The nanobody in this study covers a mixed surface on a flavoprotein from Actinomycetes: a proline-rich stretch near the N-terminus, neighboring loops bearing acidic side chains, and one face of a charged helix near the C-terminus.

The target's sequence: MSARAEIPPFTPRRLLLVVTGAIQAAHAPYWVTWLRGAYPDLEVRSVLTRSALRFTTEQAMSALTGHEAHLDEWPAGAPPRALHVDLAEWADAIIVHPASAHYVARAALGLADTPSLLVLHASSAPIAIAPSLPPGLEDNPVYRANLDLLARRPNVVVSATRQARSATTGRSDARGAAPLTTALRDVEELLRKLSEFSGKAAG

The starting nanobody: QVQLQESGGGLVQPGGSLRLSCAASGDISSIYAMGWYRQSPGKQRELVATITSSGSTYHVYSVKGRFTISRENAKNAWYLQMNSLKPEDTGVYYCHARLKKFLGSWGQGTQVTVSS

Residues are numbered sequentially along each chain, without an antibody numbering scheme. The binder's CDR2 loop meets the target around Pro9 and Asp41, while CDR3 and several framework residues reach the helix carrying Glu188, Arg192 and Glu196. All structures and binding effects here are model predictions, and experiments could show something different. Each variant is built on the best design so far, the incumbent, and compared with it.

## Variant 1: T52R

Thr52, in the binder's CDR2, forms a hydrogen bond with the target's Asp41. With arginine in its place, the design ranks far lower than the start, and no reliable binding pose emerges. A positive charge beside an aspartate looks attractive, but arginine is probably too long for a spot that a short hydroxyl side chain already reaches.

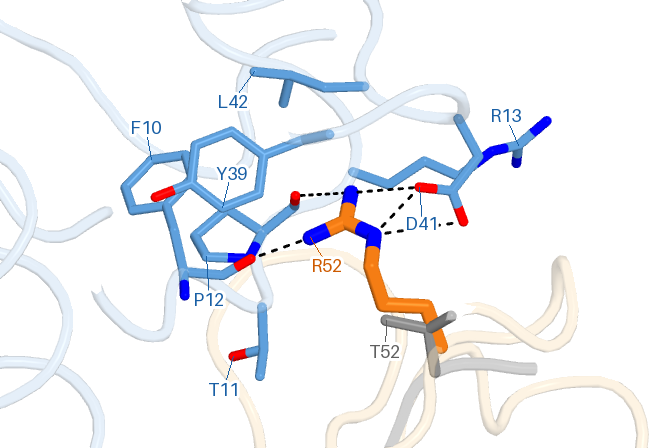
T52R near the target's Thr11, Arg13 and Asp41, with the old side chain in gray, the new one in orange and target residues in blue. Dashes in these pictures mark polar contacts in a single prediction; the discussion ignores those that don't recur across predictions.

## Variant 2: T50I

Thr50 of CDR2 rests against the target's Thr11. Changing it to isoleucine is computed to be strongly unfavorable, and the complex loses its defined arrangement. Isoleucine keeps threonine's branching but trades the hydroxyl for a larger hydrocarbon group, so either bulk or lost polarity could be responsible.

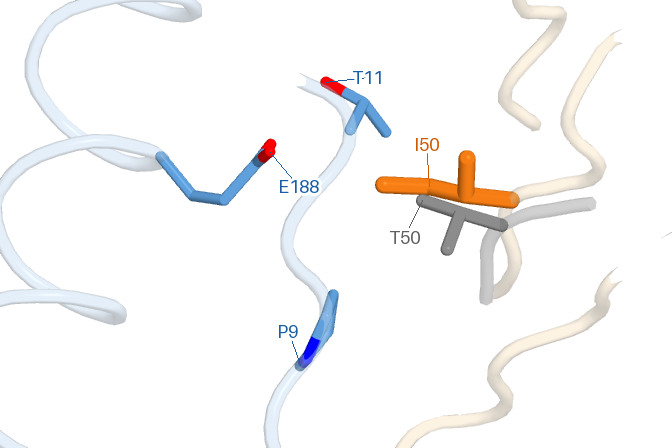
T50I beside the target's Pro9, Thr11 and Glu188.

## Variant 3: S54E+S56D

Two CDR2 serines become acidic: Ser54, which hydrogen-bonds to the target's Asp41, and Ser56, which only grazes Pro40 and Asp41. The pair ranks far lower, with no dependable placement on the target. Repulsion from Asp41 is a likely cause, though the two mutations cannot be judged separately.

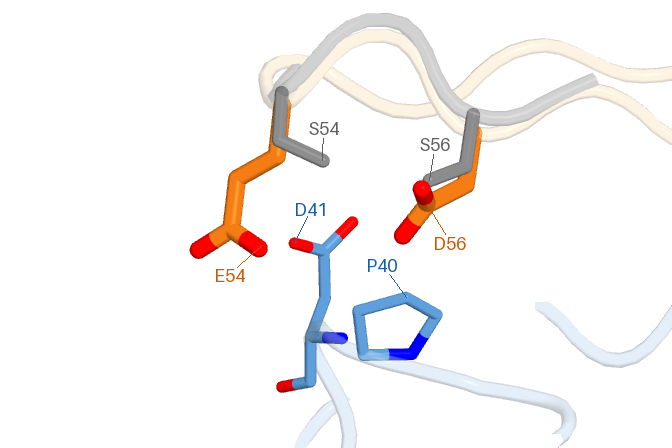
S54E+S56D laid onto the earlier design's pose, next to the target's Pro40 and Asp41.

## Variant 4: F102I

In CDR3, Phe102 lies across the target's Asp92, Ser124, Ala125, Pro126 and Leu191. Isoleucine here ranks higher, making this variant the incumbent. The smaller side chain gives up those contacts and settles against the target's Leu194, while the binder's Lys101 gains a hydrogen bond to the backbone of the target's Ala91. A good aliphatic fit, the added bond or both may explain the gain.

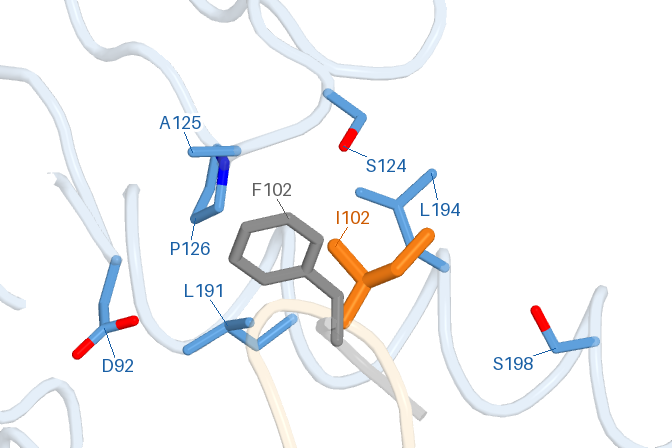
F102I among the target's Asp92, Pro126, Leu191 and Leu194.

## Variant 5: S30R+G104S

Neither Ser30 in CDR1 nor Gly104 in CDR3 has a lasting contact with the target. Mutating them together is computed to be highly unfavorable, and the binder's position becomes uncertain. The old contacts offer no explanation.

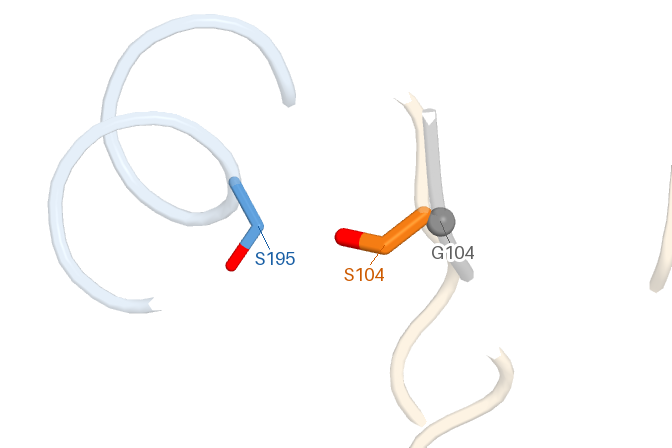
The G104S half of the pair, near the target's Ser195.

## Variant 6: Y32T+Y58F

Tyr32 in CDR1 leans on the target's Arg13. Tyr58 in CDR2 nestles against the target's Ile7, Pro9 and Tyr39 and hydrogen-bonds to the backbone of Ala38. This variant ranks far below the incumbent and yields no trustworthy complex. Threonine removes the ring beside Arg13, and phenylalanine lacks the hydroxyl for the backbone bond, so either loss could matter.

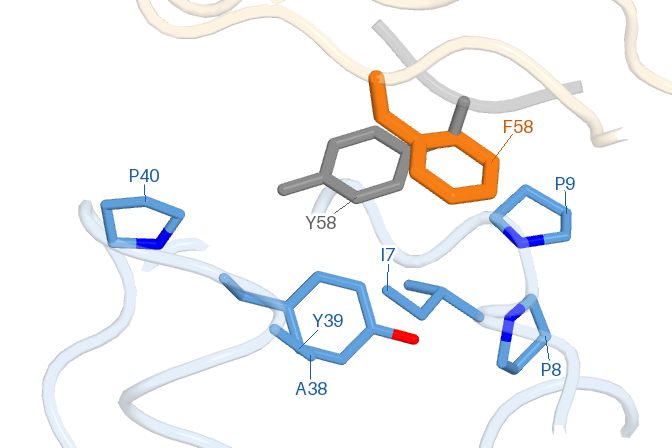
Y58F with the target's Ile7, Pro9, Ala38 and Tyr39.

## Variant 7: Y32F+S54E

Here the binder's Tyr32 keeps an aromatic ring to offer the target's Arg13, while Ser54, a partner of the target's Asp41, becomes glutamate. The result ranks much lower, with no settled pose. As in variant 3, an acid placed next to Asp41 is a plausible culprit, but Y32F may also contribute.

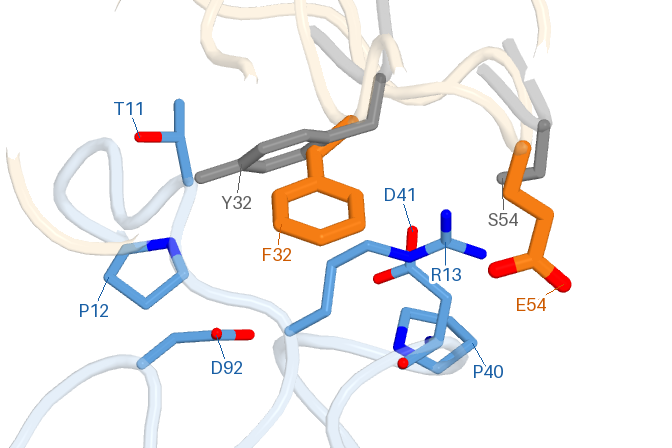
Y32F+S54E, with the target's Arg13, Pro40 and Asp41.

## Variant 8: G104S

Gly104 of CDR3, which has no regular partner on the target, now changes alone. The mutation is computed to be strongly unfavorable. Ser104 just brushes the target's Ser195, which the framework's Trp106 now contacts too. Across the interface, however, the binder's Thr50 loses the target's Pro9, and Tyr58 loses Ile7 and its bond to Ala38. This suggests that a small change in CDR3 can shift how CDR2 sits.

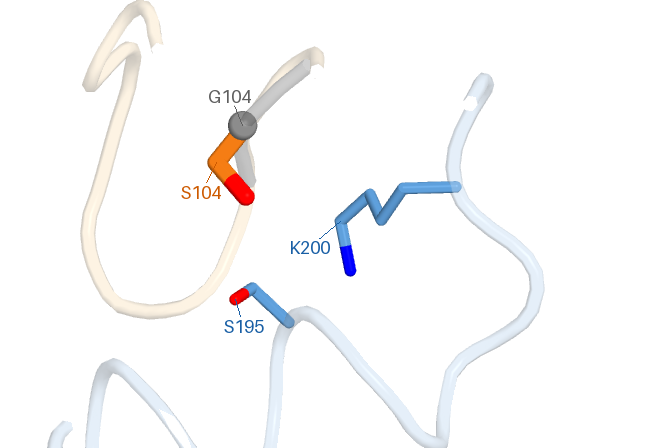
G104S near the target's Ser195 and Lys200.

## Variant 9: I102L

The binder's Ile102, which touches the target's Leu194, is exchanged for its isomer. Leucine ranks far lower and leaves the binding mode unresolved. Since size and hydrophobicity hardly change, the position of the branch probably matters, either for packing or for the shape of the loop.

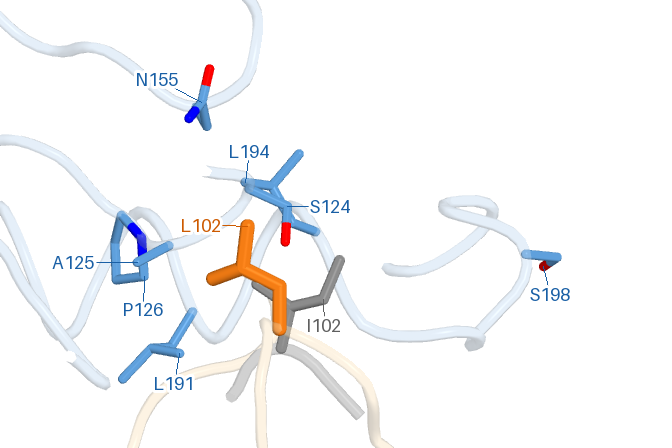
I102L amid the target's Pro126, Leu191, Leu194 and Ser198.

## Variant 10: T50S+I102L

Leucine again replaces the isoleucine next to the target's Leu194, and serine replaces the binder's Thr50, which in the incumbent contacts the target's Pro9 and Thr11. The combination is computed to be very unfavorable, with no convincing pose. I102L is already damaging alone, so this shows only that T50S does not rescue it.

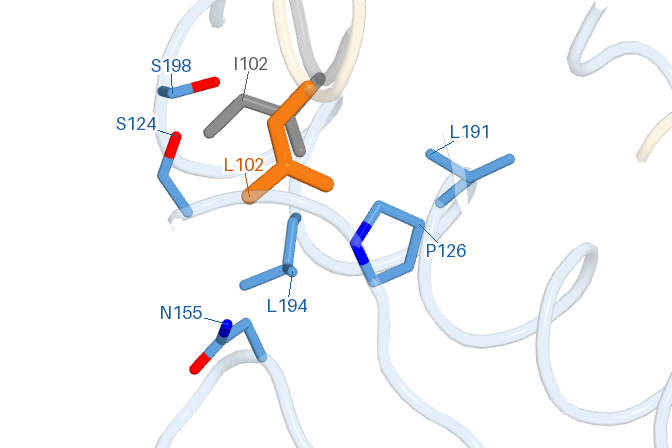
I102L from the double mutation, with the target's Pro126, Leu191 and Leu194.

## Variant 11: K100G+G104S

This pair adds a glycine at one CDR3 position and removes one at another, and neither old residue is in steady contact with the target. It ranks higher, so both mutations join F102I in the incumbent.

Gly100 still has no stable partner, Ser104 skims the target's Ser195 and Gly199, and the binder's His96 loses its hydrogen bond to Ser195. These contacts do not account for the gain. Only K100G separates this design from variant 8, so glycine at 100 may give the loop the freedom to accommodate Ser104.

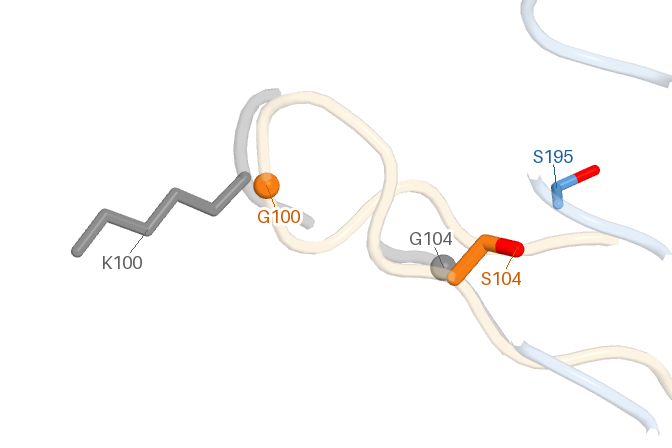
K100G+G104S, shown with the target's Ser195.

## Variant 12: Y58L+R98Y

The binder's Tyr58 holds the target's Ile7, Pro9, Tyr39 and Ala38 backbone, while Arg98 in CDR3 lies against the target's Leu191. Replacing both ranks lower.

Leu58 keeps Pro9 and Tyr39 but loses Ile7 and the hydrogen bond. Tyr98 touches the target's Thr11, Pro12 and Leu191. Nearby, the binder's Lys101 gains a backbone hydrogen bond to the target's Asp92, and Ile102 reaches Leu191. Yet the binder's Ala33 and Thr50 both part from Thr11, and Thr50 from Pro9 as well. The gains in CDR3 apparently fail to repay the losses along the target's N-terminal stretch.

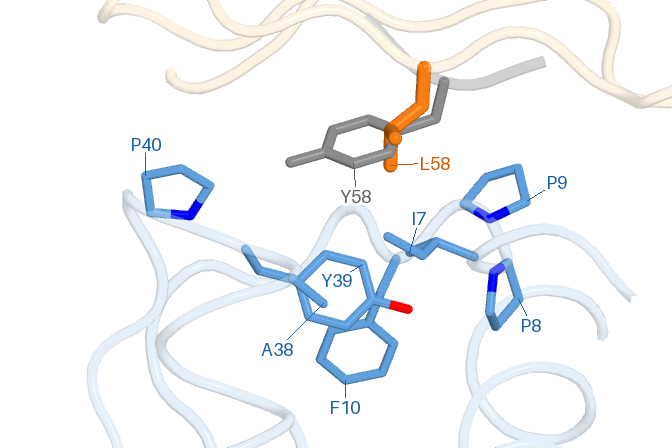
Y58L against the target's Ile7, Pro9, Ala38 and Tyr39.

## Variant 13: T50D

Aspartate takes the place of the binder's Thr50, against the target's Pro9 and Thr11. It is computed to be highly unfavorable, and no clear complex forms in the model. A charge is probably costly to bury here, particularly with the target's Glu188 nearby.

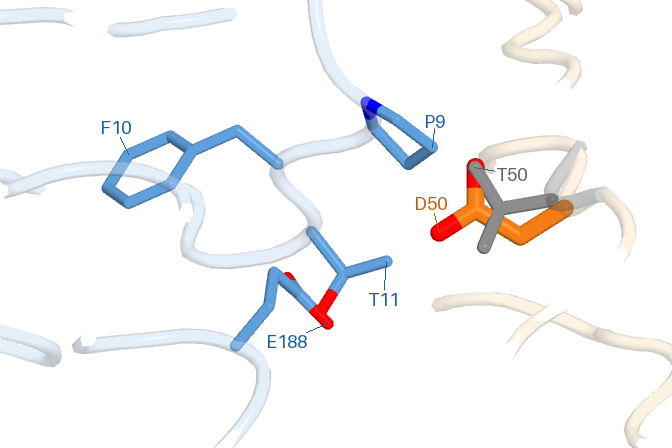
T50D laid onto the earlier design's pose, near the target's Pro9, Thr11 and Glu188.

## Variant 14: Y32V+S104D

The binder's Tyr32 contacts the target's Arg13, and its Ser104 lightly meets the target's Ser195 and Gly199. With valine and aspartate in these positions, the design ranks far lower and cannot be placed reliably. The missing ring may be to blame, or the new negative charge near the target's Glu196.

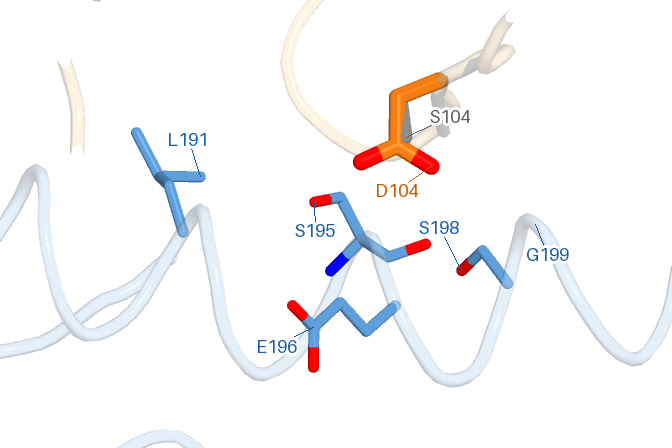
S104D laid onto the earlier design's pose, beside the target's Ser195, Glu196 and Gly199.

## Variant 15: S54Y+R98Y

Tyrosines replace the binder's Ser54, bonded to the target's Asp41, and Arg98, next to the target's Leu191. This ranks much lower, and its pose is uncertain. Variant 12 retains a pose with R98Y, which casts suspicion on bulk at position 54, although neither mutation is tested alone.

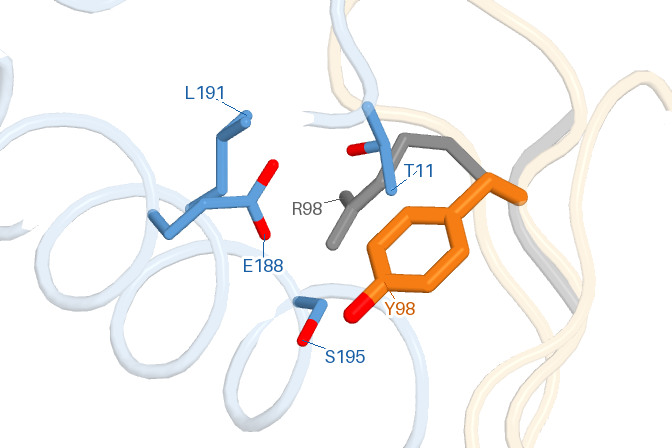
R98Y laid onto the earlier design's pose, among the target's Thr11, Glu188 and Leu191.

## Variant 16: S56N+I102F

Ser56 of CDR2 makes only glancing contact with the target's Pro40 and Asp41. Ile102 of CDR3 sits against the target's Leu194 and, in this incumbent, has a backbone hydrogen bond to Ser198. Lengthening the first and restoring phenylalanine at the second is computed to be favorable, and both changes are kept.

Asn56 rests on Pro40 and hydrogen-bonds to Asp41, plausibly because its neutral amide reaches farther than serine's hydroxyl. Phe102 returns to the target's Asp92, Ser124, Ala125 and Pro126. Either mutation could drive the gain, and given variant 4, the phenylalanine need not be helping.

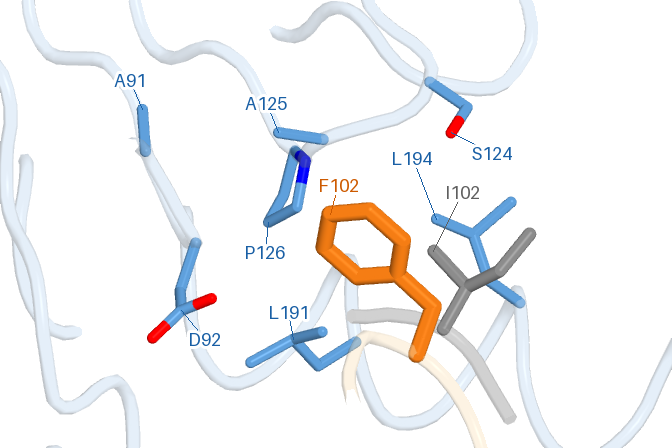
I102F with the target's Asp92, Ser124, Ala125 and Pro126.

## The resulting design

Variant 16 is the best overall and ranks far higher than the start. It carries S56N+K100G+G104S, with position 102 back at its original phenylalanine.

Its sequence: QVQLQESGGGLVQPGGSLRLSCAASGDISSIYAMGWYRQSPGKQRELVATITSSGNTYHVYSVKGRFTISRENAKNAWYLQMNSLKPEDTGVYYCHARLGKFLSSWGQGTQVTVSS

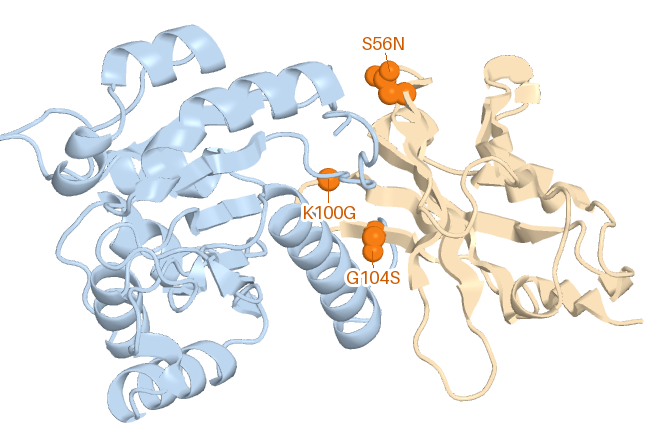
The whole final complex, with the target in pale blue, the binder in pale orange and side chains that differ from the start as orange spheres.

## What this target wants

The predictions favor small, neutral hydrogen-bonding side chains around the target's Asp41, supplied by the binder's Thr52, Ser54 and Asn56. Along the target's N-terminal stretch, they favor keeping the binder's Thr50, Tyr58 and Tyr32, though the tyrosines are only ever changed alongside other residues.

On the helix side of the final model, the binder's Arg98 forms a salt bridge with the target's Glu188. Framework residues Tyr37, Gln44, Arg45 and Trp106, none of them mutated, gather around the target's Arg192 and Glu196. Binder position 102 suits a hydrophobic residue of particular shape, isoleucine or phenylalanine depending on context, and Ser104 is favored only in company with Gly100.

For predicted binding, the changes to avoid are charged or bulky residues facing Asp41, isoleucine or aspartate at binder position 50, leucine at 102, and anything that loosens CDR2's hold on the target's Ile7, Pro9 and Thr11.